Q: Which surface of the target, a DUF4262 domain-containing protein from an unclassified Devosia, does this 94-residue minibinder cover?
The target sequence is MIRFSVSLKKRGLVIPAMPGGYGLPPVAFTIGGAATGHPDLIMYGIAPGLAVPSLENAFSVVKERWPFPNFEFSDQVLAGYDVRFRDVSRSDLLHRTMVLTRAFNLQKKFSQTPLLQVLWPDENGVFPHESGCDAGVAACQRIKGLRN
The starting binder is SFLLLLLLIDLALDLRKKFDDVDITIQVDIFDDDDLPKDDIENAIKKLRKAIKKAIKDLKKDDDDDDDDRRERILFFPFPLGGSSVPIVVKITK

In silico complex, binder last:
């Protein structure tokens, strides 16, 4: 059994989410960037109960501060942690999240809206793209075919 | 089930156009796999849209009840797809 959710937030932000299972990490993403001219966001490895409010926070950060460099950080997304924003625009290589990513792409068929991944660190503050990140933390945030 | 997920996202996007002052969570448990009849899915989404719109309007209705715990509505929408029931739970919060 897979539980799927779609959250429609005040001010028109839509956040589809899945809690994970059967070897798949949790995933959530925003649909709203086309109306605002800044990227949408995707977050892996965090259960929807925390990921959805975190994505609301991240959407506000991006709305306020975009553009910024790849891997820019914020302490305003996930309480007690820094997060980093990785540019993952138009990755069709997301095998397990392809349902949500493809659904997003189908809804924005003619859109060029960028997509940022919200990366979160292990207990030592090491992010998935850095050497020495906890293997479980890195694995649940890996996007296949996106190693550059 | 892929069609169901796409149509639920489309439903949320349609509702977004009309209602920007409520929080709505649509949750569905997918037990079975696959080959859910397209017409049954589309009919379920049509009924679900109608029920959600009614619930939002009821939440926004001007009434003088001082029962302040009425900031939300919860809908349970069990409908059969392909001979099995797919429970859909909708929570609407003002």
């Amino acid at each position: 059994m897979i539980r799927f959710s779609v959250s429609l937030k005040k001010r028109g932000l839509v956040i589809p989410a899945m809690p994970g299972g059967y070897g798949l990490p949790p995933v959530a993403f925003t649909i709203g960037g086309a109306a605002t001219g800044h990227p949408d966001l995707i977050m892996y490895g965090i259960a929807p109960g925390l990921a959805v409010p975190s994505l609301e926070n991240a959407f506000s950060v991006v709305k306020e501060r975009w553009p910024f460099p790849n891997f820019e950080f914020s302490d305003q997304v996930l309480a007690g942690y820094d997060v980093r924003f990785r540019d993952v625009s138009r990755s069709d290589l997301l095998h397990r999240t392809m349902v949500l990513t493809r659904a997003f792409n189908l809804q924005k068929k003619f859109s060029q809206t960028p997509l940022l991944q919200v990366l979160w660190p292990d207990e030592n503050g090491v992010f998935p793209h850095e050497s020495g990140c906890d293997a479980g933390v890195a694995a649940c945030q890996r996007i296949k075919g996106l190693r550059n | 089930s892929f069609l169901l997920l796409l149509l639920l996202i489309d439903l949320a996007l349609d509702l977004r156009k009309k209602f920007d002052d409520v929080d709505i969570t649509i949750q569905v448990d997918i037990f079975d796999d696959d080959d859910l009849p397209k017409d049954d899915i589309e009919n379920a989404i049509k009924k679900l849209r109608k029920a959600i719109k009614k619930a939002i309007k009821d939440l926004k209705k001007d009434d003088d009840d001082d029962d302040d715990d009425r900031r939300e509505r919860i809908l349970f929408f069990p409908f059969p797809l392909g001979g099995s029931s797919v429970p859909i739970v909708v929570k609407i919060t003002k």

A: Mainly the strands near the target's N-terminus. The binder's first strand pairs with target residues 2 to 8, while its first helix lies over target Phe4, Val14, Pro16 and Ile31. Every structure and binding outcome here is computed, not measured.

Q: Taking that binder as the reference, how does predicted affinity change when it carries Ala12Tyr + Val28Tyr?

A: It falls sharply. Helix residue Ala12 touches target Val14, and strand residue Val28 pairs with and rests against target Phe4. The variant has no reliable pose, perhaps because tyrosine is too bulky at either site.

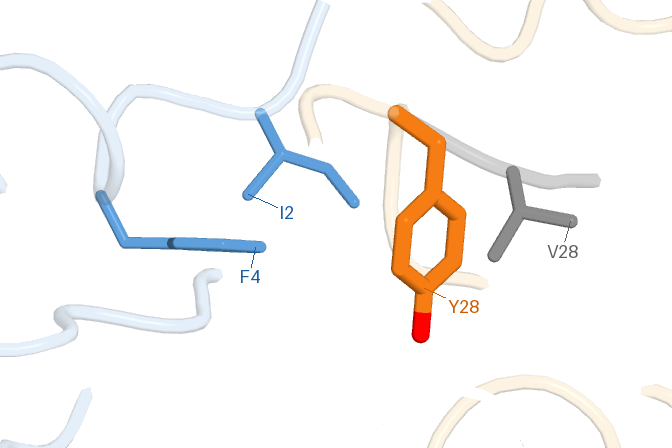
Val28Tyr near target Ile2 and Phe4, with the old side chain gray, the new one orange and target residues blue. Each close-up shows one of several predicted models, with close polar atoms joined by dashes; the discussion ignores those that don't recur across predictions.

Q: Does Ile9Gln + Ile30Thr make the association less stable?

A: Yes, far less stable in the prediction. Helix residue Ile9 covers target Phe4 and Pro16, while Ile30 pairs with target Ile2. No dependable placement emerges; polar replacements may suit these greasy neighbours poorly.

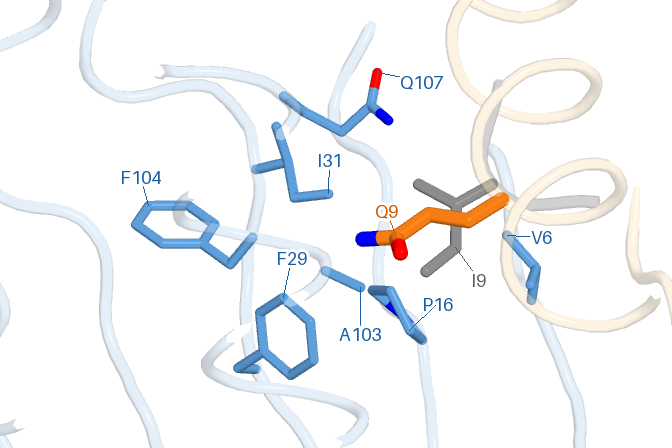
Ile9Gln, overlaid on the earlier pose, near target Val6, Pro16 and Ile31.

Q: Would Ile9Val + Asp20Asn compromise the binder's hold?

A: Unlikely; the predicted hold is about the same, so the reference stays. Val9, still hydrophobic, trades target Phe4 and Pro16 for Val6 and Ile31. Loop residue 20 keeps its bond to target Arg11, which uses only backbone atoms.

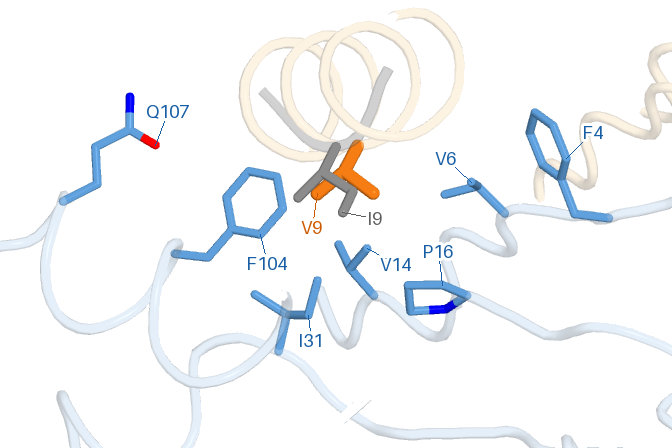
Ile9Val near target Phe4, Val6, Pro16 and Ile31.

Q: Would swapping the reference for Arg16Ile + Ile24Trp improve our hit?

A: No, it is a large predicted setback, with no trustworthy pose. Helix residue Arg16 lies against target Leu8 and Gly12 and hydrogen-bonds to the backbone of Gly12 and Ile31. Isoleucine's side chain cannot make those bonds, and tryptophan may crowd the spot where strand residue Ile24 meets target Leu8.

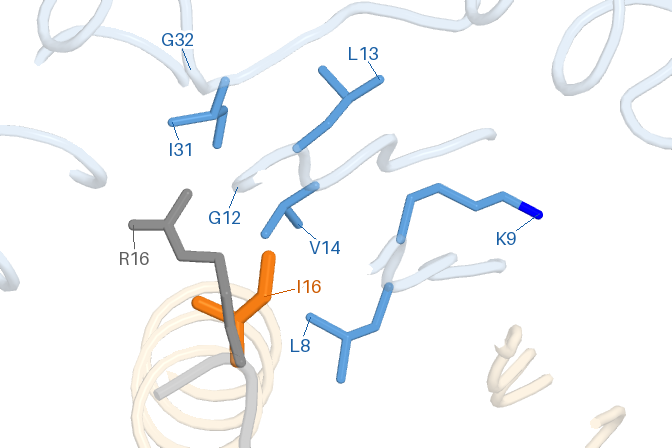
Arg16Ile near target Leu8, Gly12 and Ile31.

Q: What's the likely effect of Leu6His + Ile24Ser?

A: A large predicted loss, and the binder's placement becomes uncertain. Helix residue Leu6 touches target Ala103 and Leu106. Both mutations replace hydrophobic contacts with polar groups, so either could be responsible.

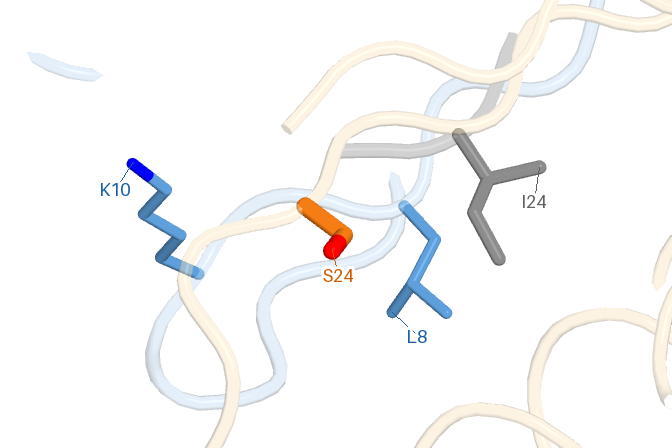
Ile24Ser, overlaid on the earlier pose, near target Leu8 and Lys10.

Q: Does Leu6Met + Ser85Asp push affinity up or down?

A: Up, in the prediction, and this variant becomes the reference. Met6 gives up leucine's contacts without settling on new ones, and loop position 85 has no lasting target contact before or after. The contacts don't explain the gain.

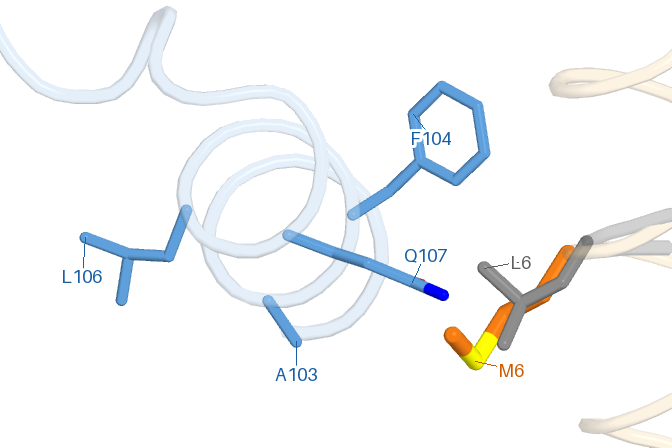
Leu6Met near target Ala103 and Leu106.

Q: Describe the change in predicted affinity with Asp10Glu + Arg16Tyr.

A: It falls. Helix position 10 makes no stable contact with either side chain. Tyr16 still lies against target Leu8 and Gly12 but loses both of arginine's hydrogen bonds, a plausible cause.

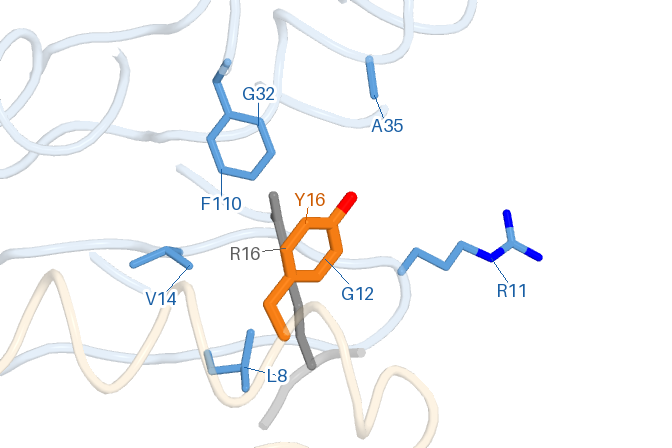
Arg16Tyr near target Leu8, Gly12 and Val14.

Q: Is the association less stable with Arg16Gln + Phe19Trp?

A: Yes, it is predicted to weaken. Gln16 bonds to the backbone of target Gly12 and Leu13 but misses Ile31, suggesting that arginine's reach matters. However, loop residue 19 also loses its faint touch on target Leu8, and binder Val28 its side-chain contact with target Phe4.

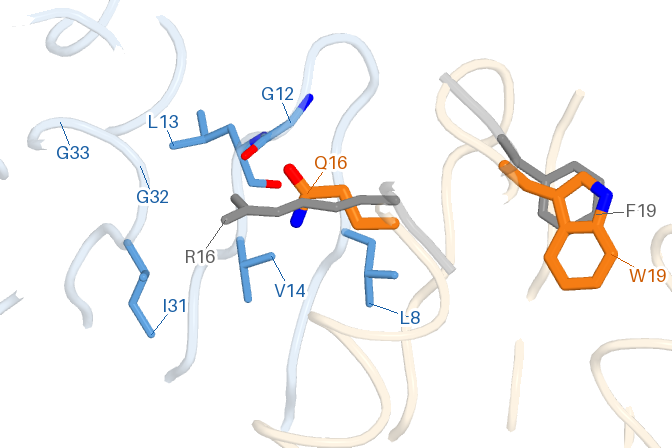
Arg16Gln + Phe19Trp near target Leu8, Gly12, Leu13 and Ile31.

Q: Would Leu5Phe + Ile24Val compromise the hold?

A: Unlikely; the predicted hold tightens, making this the new reference. In the helix, Leu5 reaches only target Phe4, whereas Phe5 spreads across Phe4, Val6, Pro16, Ala17 and Met18. Val24 keeps its backbone pairing with target Leu8 but loses side-chain contact. The ring's wider hydrophobic coverage probably helps, though neither mutation appears alone.

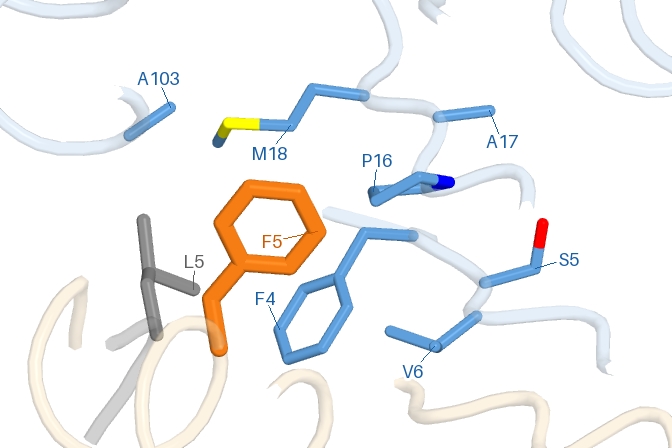
Leu5Phe near target Phe4, Val6, Pro16, Ala17 and Met18.

Q: Would moving to Phe2Arg + Lys94Gln improve our hit?

A: No, it is predicted to be a lateral change, and the reference stays. At the helix's start, Phe2 contacts target Met18 and Val99, while Arg2 only grazes Val99, so that packing seems dispensable. Terminal residue 94 keeps its backbone bond to target Lys10.

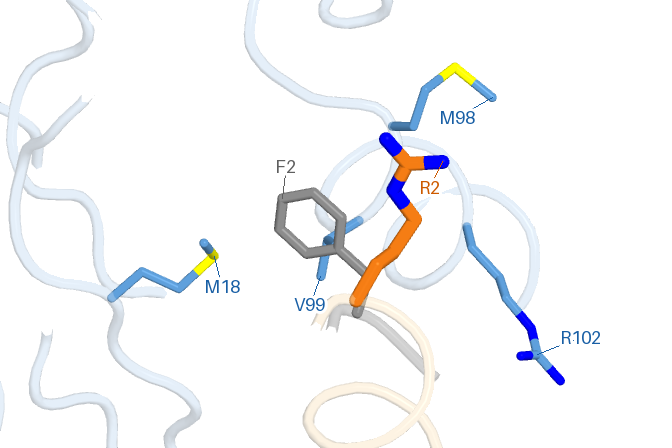
Phe2Arg near target Met18 and Val99.

Q: What effect is likely from Asp23Tyr + Lys94Tyr?

A: A large predicted loss, with no convincing pose. Strand residue Asp23 sits against target Lys9 and Lys10 and hydrogen-bonds to Lys10's backbone. Tyrosine removes a negative charge that may suit those lysines, though a ring at 94 could also interfere.

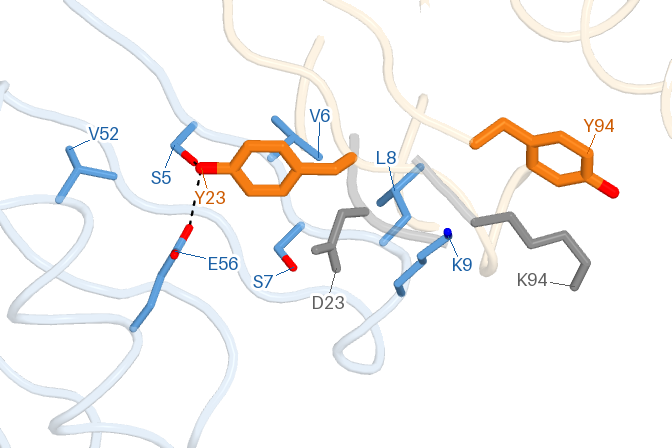
Asp23Tyr + Lys94Tyr with target Ser7, Leu8 and Lys9.

Q: Which way does Leu8Lys + Asp32Ser push affinity?

A: Far down, by prediction, and the binder shifts. Helix position 8 still touches target Phe4 and Val6, but binder Phe5 loses both. Loop residue 32, previously free, pairs with target Lys9. A charge on that hydrophobic patch may drive the rearrangement.

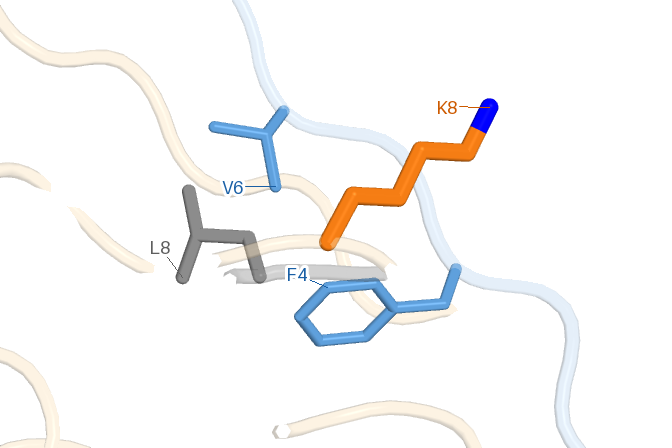
Leu8Lys near target Phe4 and Val6, with the old binder overlaid on the new pose.

Q: How does predicted affinity respond to Asp23Gly + Ile26Gln?

A: It drops steeply, leaving no reliable pose. Glycine removes the side chain beside target Lys9 and Lys10. Ile26 pairs with target Val6 through its backbone, and both replacements favor strand structure less, which may loosen the pairing.

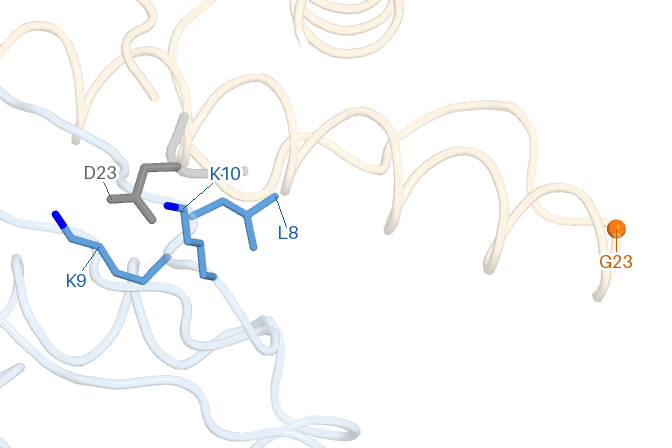
Asp23Gly, overlaid on the earlier pose, near target Lys9 and Lys10.

Q: Does Leu8Val + Thr25Asp destabilize the association?

A: No, it is predicted to become more stable, and the variant takes over as the reference. Val8 preserves the hydrophobic contacts with target Phe4 and Val6. In the strand, Thr25 only brushes target Val6 and Ser7, whereas Asp25 hydrogen-bonds to Ser7. That bond may contribute, but the two mutations can't be separated.

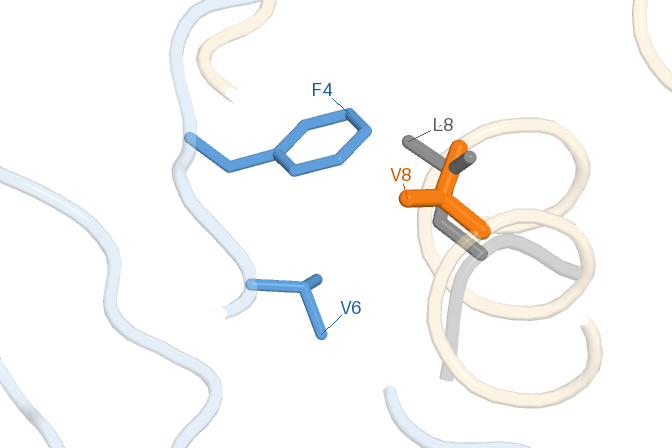
Leu8Val near target Phe4 and Val6.

Q: Would Phe2Met + Asp10Gln compromise the hold?

A: Unlikely; the predicted hold is about unchanged, so the reference stays. Phe2 now only skims target Arg102, while Met2 settles against Val99 and Arg102. Gln10 gains a faint contact with target Leu106. Both positions appear peripheral.

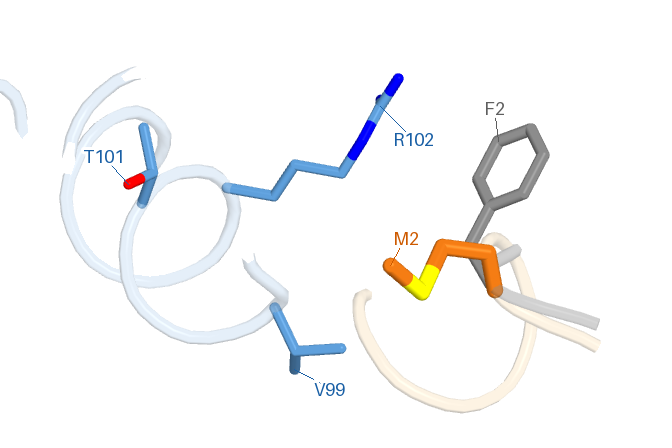
Phe2Met near target Val99 and Arg102.

Q: Would adopting Asp10Gln + Phe31Tyr improve our hit?

A: No, the prediction is a sideways move, so the reference stands. Gln10 just brushes target Phe104 and Asn105. Loop residue 31 grazes target Met1 with either ring, so the added hydroxyl seems to offer little.

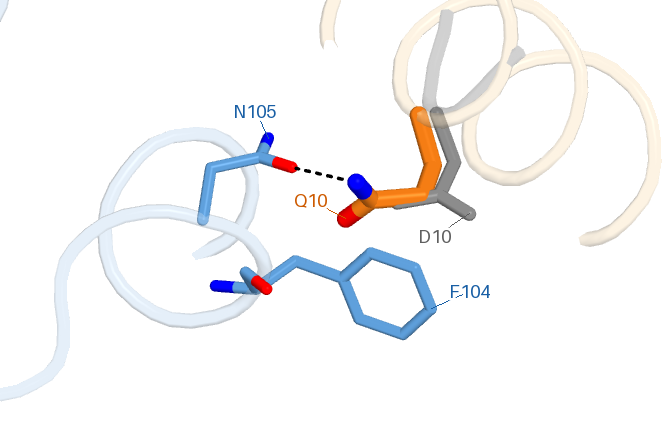
Asp10Gln near target Phe104 and Asn105.

Q: What's the likely effect of Val22Thr + Phe31Tyr?

A: A predicted loss. Loop residue 22 loses its light contacts with target Leu8, Lys9 and Lys10, while Tyr31 lies against target Met1 and Ile2. The strand slips: binder Ile26 now pairs with target Leu8, and binder Asp20 and Asp23 lose their hydrogen bonds. Since Phe31Tyr is tolerated in the previous round, Val22Thr is the likelier cause.

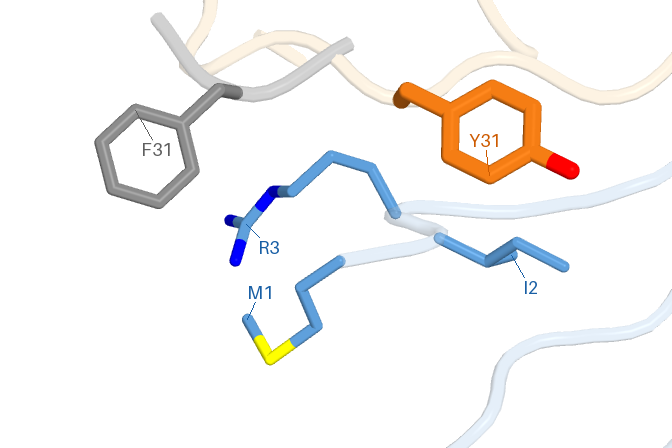
Phe31Tyr near target Met1 and Ile2, with the old binder overlaid on the new pose.

Q: Which design comes out best overall?

A: The one carrying Leu5Phe + Leu6Met + Leu8Val + Ile24Val + Thr25Asp + Ser85Asp. Its predicted binding is far better than the starting design's, with a confidently modelled interface. In this complex, binder Met6 touches target Arg102 and Ala103, and binder Val24 rests against target Leu8.
Its sequence is SFLLFMLVIDLALDLRKKFDDVDVDIQVDIFDDDDLPKDDIENAIKKLRKAIKKAIKDLKKDDDDDDDDRRERILFFPFPLGGSDVPIVVKITK

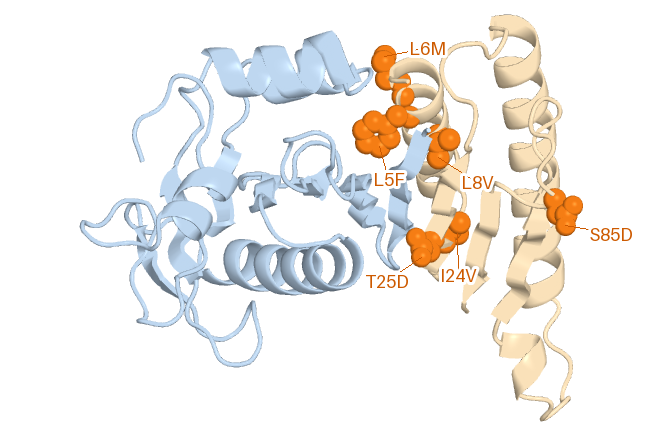
The final complex, target pale blue and binder pale orange, with side chains that differ from the start as orange spheres.

Q: What does this target want from a binder?

A: The predictions favor a strand whose positions 24, 26, 28 and 30 pair with target Leu8, Val6, Phe4 and Ile2, using branched hydrophobic residues such as valine and isoleucine. Alongside them, they favor Asp23 by the target's lysines and Asp25 bonding to target Ser7.

On the helix, they favor Phe5 and compact hydrophobic residues at 8, 9, 12 and 13 over target Phe4, Val6, Val14, Pro16 and Ile31, with Arg16 reaching the target's backbone. Binder positions 2 and 10 look more forgiving.

Since the mutations come in pairs, individual blame is tentative. Still, the predictions argue against polar or charged side chains on the hydrophobic face, large rings at 12, 24 or 28, and replacing binder Arg16, Val22 or Asp23.